Design review of a minibinder against an actinomycete cupin protein

The target was a cupin type-2 domain-containing protein from Actinomycetes. Its binding site combined exposed loops with a largely hydrophobic patch formed by a helix and a neighbouring strand.

Target sequence: MFKDRFILLDAGQARPGRIPIPPAFSVKARTTDTEGRFSLLEVVVAQEIPRHTHHIADESIYVLEGELIVDFDDRTHTVTRGQFVLLPHGVPHALRPGAGRPPRVLQISSPGGWECFVEDMIEARSQISTGGRLDPVQLNLIAGKYDITYEEERRSV

Starting binder, with 65 residues and three helices: MIYTNEEVEELKKEMVEKIEKDDYTDEELKEYKRKVEEAAEQGFSPQVMLLPILLDEMEEQRRRR

Folding the sequences together gives this model.
Amino acid sequence: MFKDRFILLDAGQARPGRIPIPPAFSVKARTTDTEGRFSLLEVVVAQEIPRHTHHIADESIYVLEGELIVDFDDRTHTVTRGQFVLLPHGVPHALRPGAGRPPRVLQISSPGGWECFVEDMIEARSQISTGGRLDPVQLNLIAGKYDITYEEERRSV
Amino acid sequence: MIYTNEEVEELKKEMVEKIEKDDYTDEELKEYKRKVEEAAEQGFSPQVMLLPILLDEMEEQRRRR
């Protein structure tokens, strides 16, 4: 019954996952909640999310607090509270924390799938790590199931 | 503490060294658990995902003593 799709979460609550998801990724709407139309997460970004491309889904980000640095293609943008950015599919982007406290954002994937990818990453963490090192081939095998490609690890600046 | 990429990398290096030397206590292991949990509250990068794997290895190593 369509009325059973109604969801109301209190502040700080998250939709339960297939498995426990780290608290920095608070799921507010799962892909299944929206019949595949989108997923929505509240995300804290203290570490860089490496450069990657979504080949199907657009990613939308609305900044709740702090400063998010968005590297889109060859351009860099500083995005702060109240600002919105649409990251269209097919173009690589990376996300970095700006100055101060780690930014908190709403992240929307349209269509959904992002929280499922996160769950698969958690379940496969031993395959993507070899001897304490990240294995980019294994990372991309998992990401490829969600039409996502991570670029190979770059040297730090 | 803010767990930036640099702080995560430093924590990872320290944990690897402790595993290699097998010279840490149960109290140190508890502290590493706390640090890994705190990092996971602040972000979820591929590097952060490696920390629980190292933590599992440390726990296994202690069971063998």
């Amino acid at each position: 019954m369509f009325k059973d799709r109604f969801i109301l979460l209190d502040a700080g609550q998250a939709r339960p996952g297939r498995i426990p998801i780290p608290p920095a990724f608070s799921v507010k709407a799962r892909t299944t909640d929206t019949e595949g139309r989108f997923s929505l997460l509240e995300v804290v970004v203290a570490q860089e999310i490496p450069r990657h491309t979504h080949h199907i889904a657009d990613e939308s980000i609305y900044v709740l607090e702090g400063e998010l640095i968005v590297d889109f293609d060859d351009r860099t943008h500083t995005v702060t509270r109240g600002q919105f950015v649409l990251l269209p599919h097919g173009v690589p982007h990376a996300l970095r924390p700006g100055a101060g406290r780690p930014p908190r954002v709403l992240q929307i994937s349209s269509p959904g799938g992002w929280e499922c990818f996160v769950e698969d990453m958690i379940e496969a963490r031993s395959q993507i790590s070899t001897g304490g090192r990240l294995d980019p081939v294994q990372l991309n095998l998992i990401a490829g199931k969600y039409d996502i490609t991570y670029e190979e690890e770059r040297r730090s600046v | 503490m803010i767990y930036t990429n640099e702080e995560v990398e430093e924590l990872k290096k320290e944990m690897v060294e402790k595993i290699e030397k097998d010279d840490y206590t149960d109290e140190e292991l508890k502290e590493y658990k706390r640090k890994v949990e705190e990092a996971a509250e602040q972000g979820f990068s591929p590097q952060v995902m490696l920390l629980p794997i190292l933590l599992d290895e440390m726990e296994e190593q202690r069971r063998r003593r």

At the start, the binder's Phe44 lay against target Pro22, Phe25, Val118 and Ile122. The binder's N-terminal region met the target loop bearing Gln47 and Glu48, while its third helix ran along the target from Met121 to Leu134. All structures and outcomes here were computed, and none was checked by experiment. Each round was built on the running best, and a swap always refers to a binder residue.

Round 1 tried Ile53Asn in the third helix, where isoleucine rested on target Arg125. Swapped into the starting design, it was predicted to boost binding. Asparagine kept that contact and hydrogen-bonded to the side chain and backbone of target Ser129, while binder Asp56 gained a salt bridge to Arg125. Binder Pro46 and Leu54 also reached target Tyr150 and Gly131, respectively. This polar edge probably suited asparagine better than a bulky, branched hydrophobe, and the swap was kept.

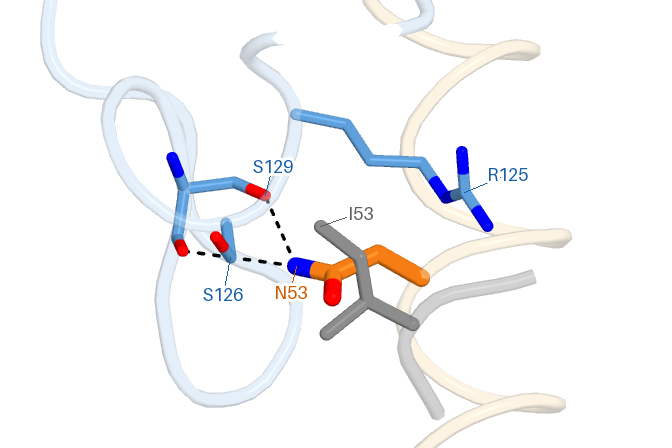
Ile53Asn, with the old side chain in gray, the new one in orange, and target Arg125, Ser126 and Ser129 in blue. These views use one predicted model apiece and draw its polar contacts as dashes; a bond that most other predictions lack is treated as absent in the text.

Round 2 tried Met49Trp, at a third-helix position touching target Met121, Arg125 and Ile128. Introducing it lowered the predicted affinity. Tryptophan retained only Met121, and binder Pro46 lost target Leu139, suggesting that the rigid ring fitted the target helix less well than an aliphatic chain.

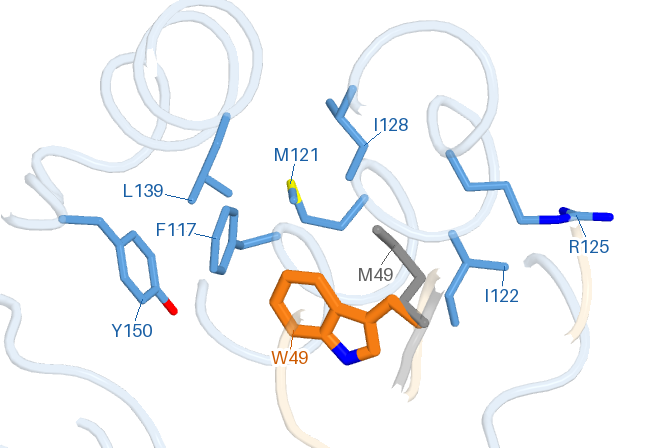
Met49Trp beside target Met121, Ile122, Arg125 and Ile128.

Round 3 modified the binder through Asn5Ala. This first-helix asparagine lay against target Gln47 and Glu48 and hydrogen-bonded to the Glu48 backbone. Computed affinity fell sharply, and no reliable bound arrangement emerged. Alanine cannot make that side-chain hydrogen bond, a plausible cause.

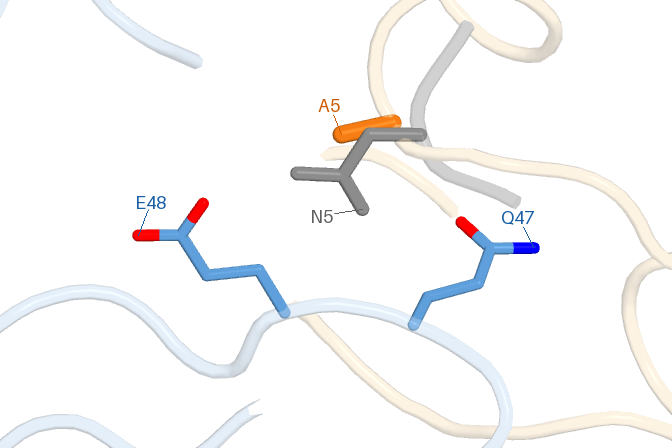
Asn5Ala beside target Gln47 and Glu48.

Round 4 tried Ser45Met in the loop before the third helix, where serine only grazed target Glu48. It was a predicted setback for binding. The variant could not be placed with confidence, so crowding by the longer side chain remained a guess.

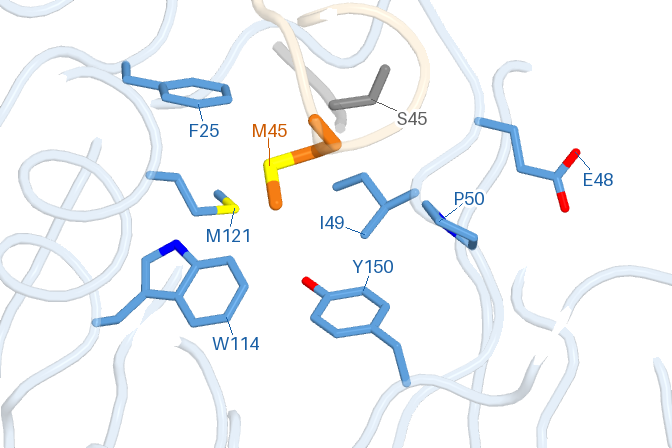
Ser45Met near target Phe25, Glu48, Ile49 and Pro50.

Round 5 tried Phe44Arg in the same loop. Phenylalanine nestled among target Pro22, Phe25, Val118, Met121 and Ile122, with its backbone hydrogen-bonded to Gln47. With arginine in place, the binder was predicted to fall far behind the running best. No dependable pose was found, probably because a charged group is costly to bury in that hydrophobic pocket.

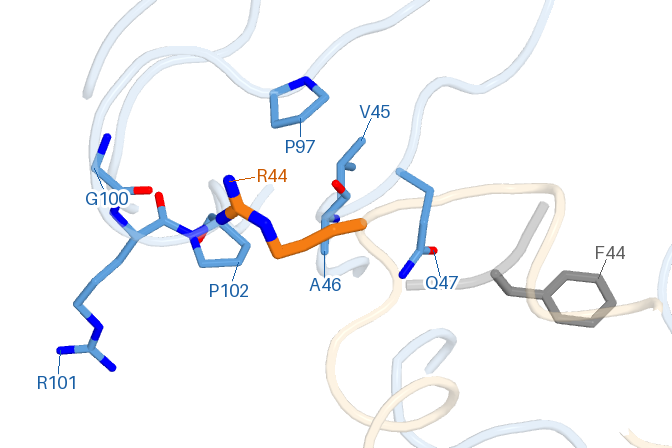
Phe44Arg, laid onto the earlier design's pose, with target Val45, Ala46, Gln47 and Pro102.

Round 6 tried Asn5Gln, returning to the asparagine bonded to the target's Glu48 backbone. Swapped into the running best, it impaired modelled binding and left the pose uncertain. Glutamine keeps the amide but carries it farther out, so reach seemed to matter as well as polarity.

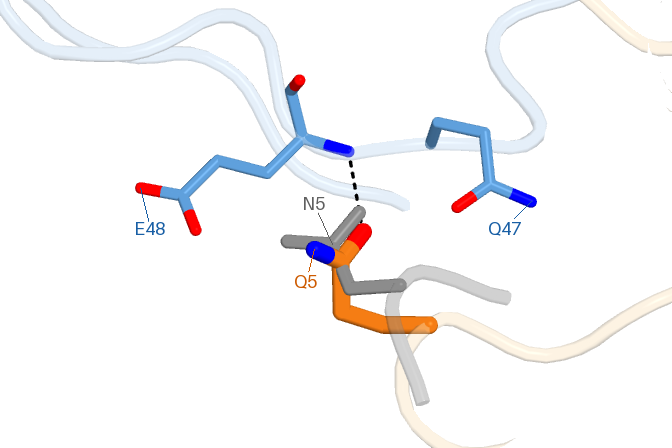
Asn5Gln beside target Gln47 and Glu48.

Round 7 tried Leu50Glu in the third helix, where leucine touched target Ser129, Gly132 and Leu134. Introducing it raised the predicted affinity. Glutamate kept those neighbours, added target Arg133 and hydrogen-bonded to the Leu134 backbone. Binder Asn53 meanwhile traded its bond to the Ser129 side chain for one to target Arg125. A carboxylate can accept bonds from a loop's exposed backbone amides, which likely explained the gain. The swap was carried forward.

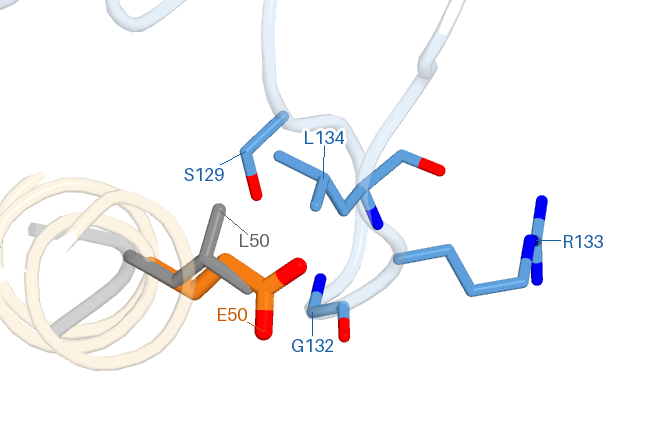
Leu50Glu beside target Ser129, Gly132, Arg133 and Leu134.

Round 8 altered the second helix through Glu41Ile, at a residue resting on target Pro23, and computed affinity fell. Isoleucine still touched Pro23, but binder Val8 lost target Gln47. The local contacts did not explain the decline.

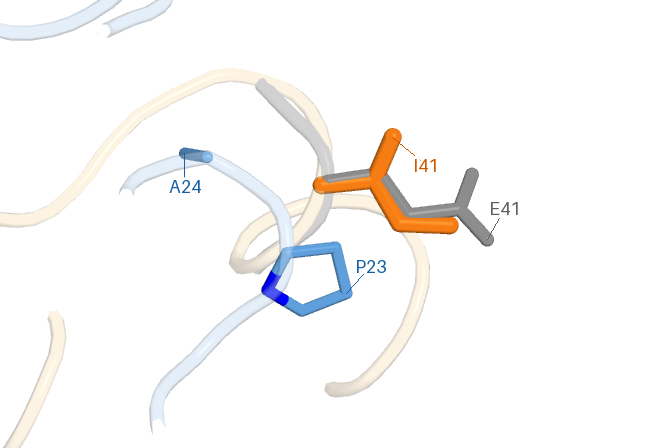
Glu41Ile beside target Pro23 and Ala24.

Round 9 tried Thr4Asn, just before the first helix, where threonine brushed target Ala46 and Gln47. It was a predicted improvement for binding and joined the running best. Asparagine made the same faint contact, and binder Glu50 lost its packing against target Leu134, so the interface offered no clear reason for the gain.

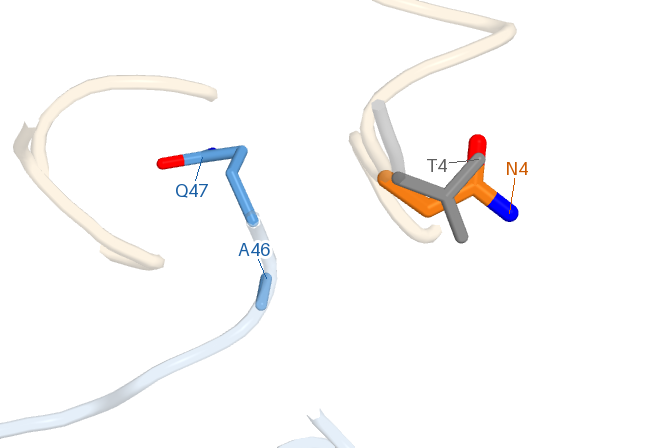
Thr4Asn beside target Ala46 and Gln47.

Round 10 tried Asn4His at that same position on the fringe of target Ala46 and Gln47. With histidine in place, the binder was predicted to roughly match the running best. Histidine hydrogen-bonded to the Ala46 backbone and touched target Pro97, while binder Asn5 lost its packing against target Glu48. Gains and losses may have cancelled, and Asn4 stayed.

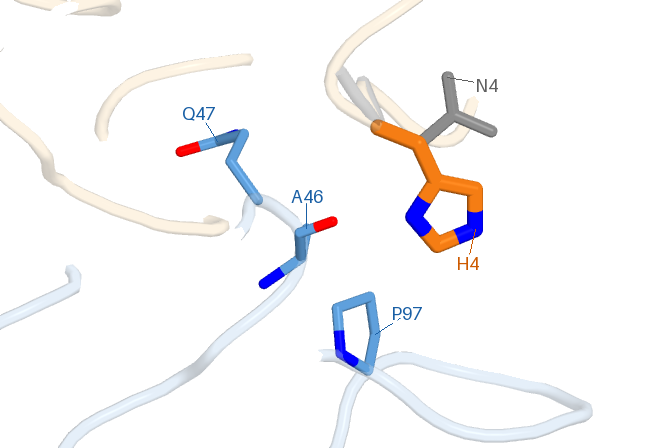
Asn4His beside target Ala46, Gln47 and Pro97.

Round 11 tried Asn5Asp, replacing the amide that sat against target Gln47 and Glu48. Swapped into the running best, it weakened predicted binding. Aspartate preserved the packing and the bond to the Glu48 backbone, but brought a negative charge close to that glutamate. Repulsion was the likely cost.

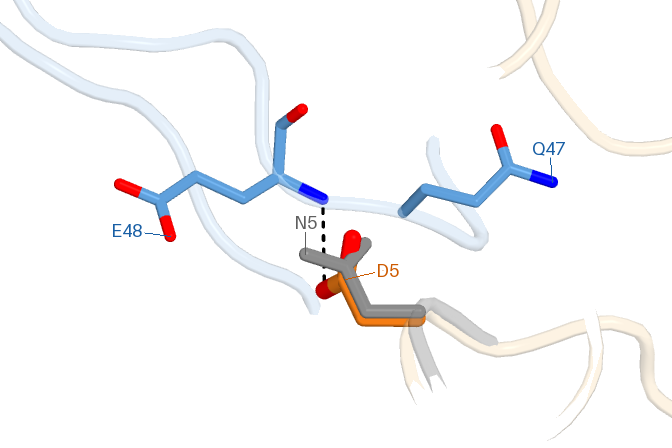
Asn5Asp beside target Gln47 and Glu48.

Round 12 paired Ile2Thr with Phe44Arg. Near the binder's N-terminus, Ile2 touched target Pro102, while Phe44 filled the pocket around target Phe25. Introducing the pair greatly lowered the predicted affinity, and no convincing complex formed in the model. Phe44Arg had done similar damage alone, so the effect of Ile2Thr remained unknown.

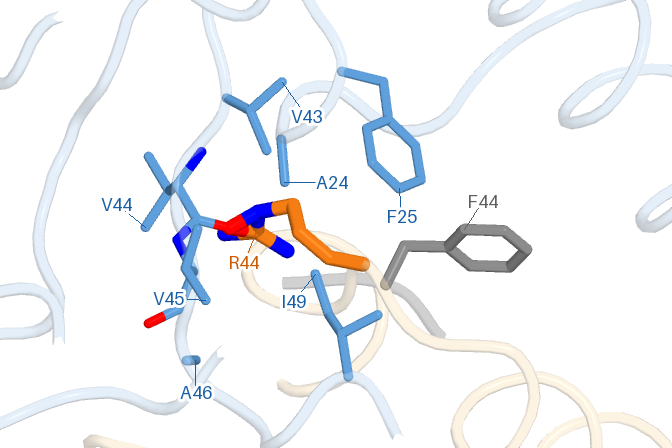
Phe44Arg near target Ala24, Phe25, Val44 and Ile49.

Round 13 modified the binder through Gly43Ala and Val48Arg. The loop glycine skimmed target Pro22, Ala24, Val44, Ala46 and Gln47, and the third-helix valine leaned on Gln47. Computed affinity fell steeply, with no trustworthy pose. Either a cramped turn or extra bulk beside Gln47 could have been responsible, but the swaps were not tested separately.

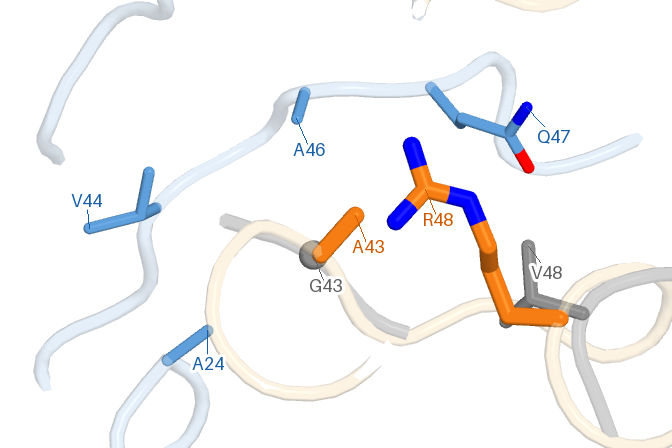
Gly43Ala and Val48Arg with target Ala24, Val44, Ala46 and Gln47.

Round 14 tried Gln42Leu at the end of the second helix, where glutamine shared a backbone-to-backbone hydrogen bond with target Ala46. It was a large predicted setback, and the binder's placement became uncertain. Leucine has the same backbone groups, so that contact alone did not explain the loss.

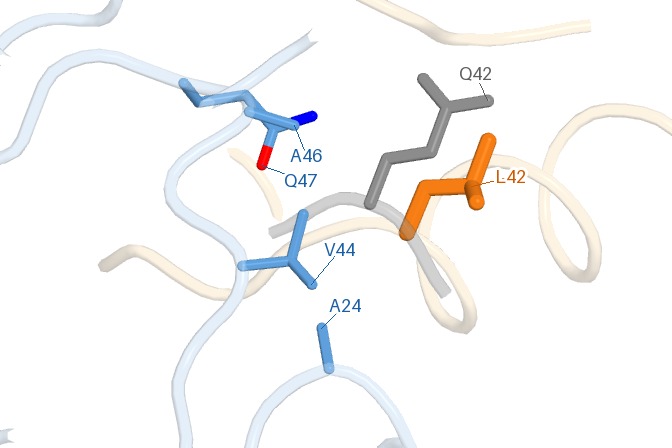
Gln42Leu near target Ala24, Val44, Ala46 and Gln47.

Round 15 tried Val8Phe in the first helix, where valine touched target Gln47. With phenylalanine in place, the binder was predicted to underperform the running best by a wide margin. No reliable pose emerged, perhaps because the ring was too large for the space beside Gln47.

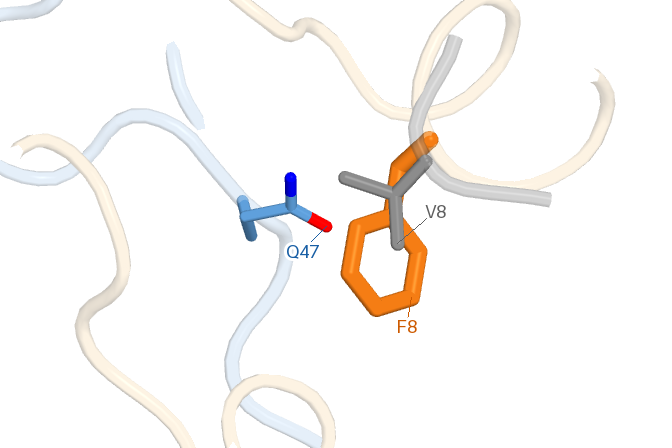
Val8Phe beside target Gln47.

Round 16 combined Phe44Leu, in the hydrophobic pocket, with Asp56Gln, at the third-helix salt bridge to target Arg125. Swapped into the running best, they severely impaired modelled binding. Leucine lost target Met121 and the backbone bond to Gln47, and glutamine found no steady partner. Binder Val8, Ala40 and Gln42 also lost contacts, although binder Glu41 and Ser45 gained hydrogen bonds to target Ala24 and Gln47, respectively. Both poorer pocket filling and the missing charge may have contributed.

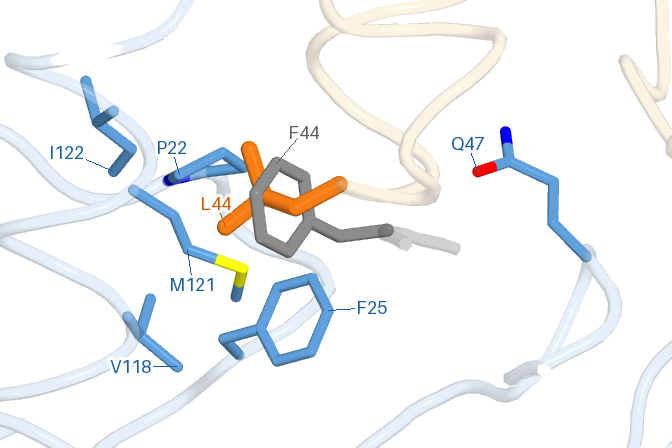
Phe44Leu among target Pro22, Phe25, Val118, Met121 and Ile122.

Round 17 combined Met49Leu and Asn53Ala. Methionine lay along target Met121, Arg125 and Ile128, and asparagine hydrogen-bonded to target Arg125 and Ser129. Introducing the pair raised the predicted affinity, and both were kept. Leucine added target Ile122, while alanine gave up the hydrogen bonds but still touched Arg125. Binder Ala39 gained a backbone bond to target Gln47, binder Ala40 reached target Pro22, and binder Glu50 bonded to the target's Arg133 backbone while leaving Gly132. A snugger fit may have outweighed the lost bonds, though neither swap could be credited alone.

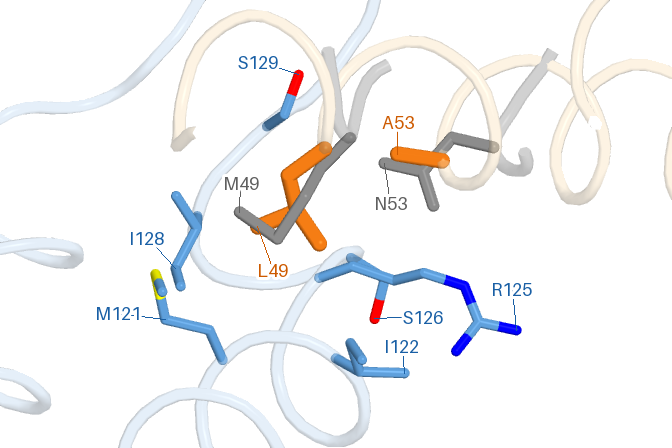
Met49Leu and Asn53Ala with target Met121, Ile122, Arg125, Ile128 and Ser129.

Round 18 modified the binder through Phe44Leu alone, replacing the ring held between target Pro22, Phe25 and the target helix. Computed affinity fell sharply. Leucine made only glancing contact with target Phe25 and Gln47. Binder Ser45 picked up target Ile49, but binder Leu49 lost target Ile128, and the new bonds from binder Ala39 and Glu50 disappeared. Hydrophobicity alone seemed insufficient without the ring's size and shape.

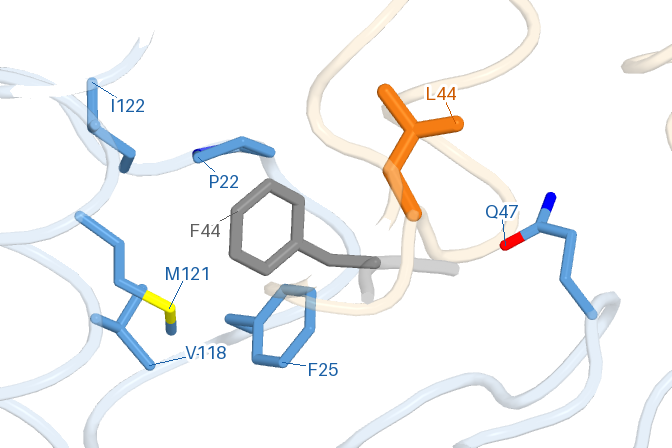
Phe44Leu with target Pro22, Phe25, Gln47, Val118, Met121 and Ile122.

Round 19 tried Gln42Arg, at the residue whose backbone paired with target Ala46. It was a major predicted setback for binding. That bond survived, but binder Ala39 and Ala40 lost theirs to target Gln47 and Ala24. Binder Phe44 left target Pro22 and gained target Val43 and Ile49, while binder Lys12 bonded to the target's Gly132 backbone. Together with the leucine result, this suggested that glutamine helped seat the turn leading to Phe44.

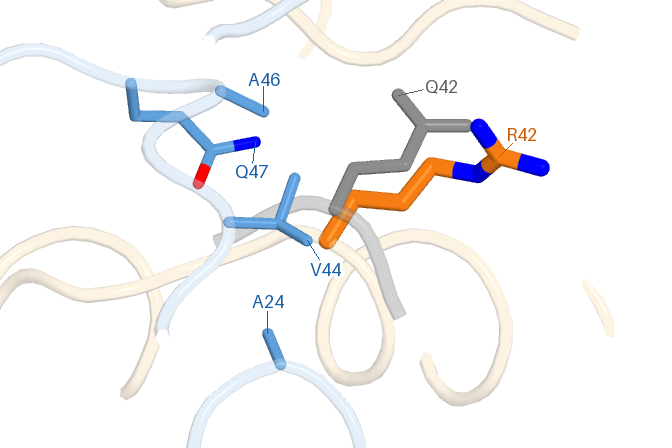
Gln42Arg near target Ala24, Val44, Ala46 and Gln47.

The best design overall came from round 17 and differed from the start by Thr4Asn, Met49Leu, Leu50Glu and Ile53Ala, the last reached by way of asparagine. It was predicted to bind far better than the starting design, with a confidently modelled interface.

Final sequence: MIYNNEEVEELKKEMVEKIEKDDYTDEELKEYKRKVEEAAEQGFSPQVLELPALLDEMEEQRRRR

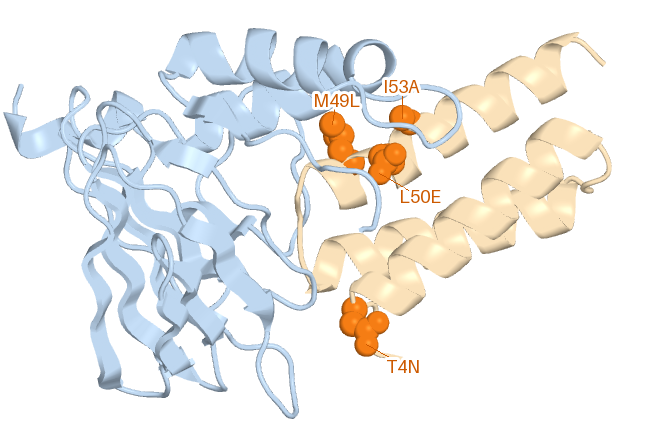
The whole final complex, with the target in pale blue, the binder in pale orange, and side chains that differ from the start as orange spheres.

The predictions favored a binder anchored by phenylalanine at position 44, in the pocket of target Pro22, Phe25, Val118, Met121 and Ile122. Around it, they favored keeping binder Gln42 and Glu41 and the backbone bonds to target Ala24, Ala46 and Gln47. Binder position 5 did best with asparagine, a short, neutral amide that reached the target's Glu48 backbone, while position 4 accepted asparagine or histidine. Along the third helix, the preferred pattern was leucine at 49 together with alanine at 53, and glutamate at 50 facing the backbone of target Arg133 and Leu134. Binder Asp56 paired with target Arg125, though its value was never isolated. The predictions argued against arginine or leucine at binder positions 42 and 44, aromatic bulk at 8 or 49, methionine at 45, a negative charge at 5, and the combination of Gly43Ala with Val48Arg.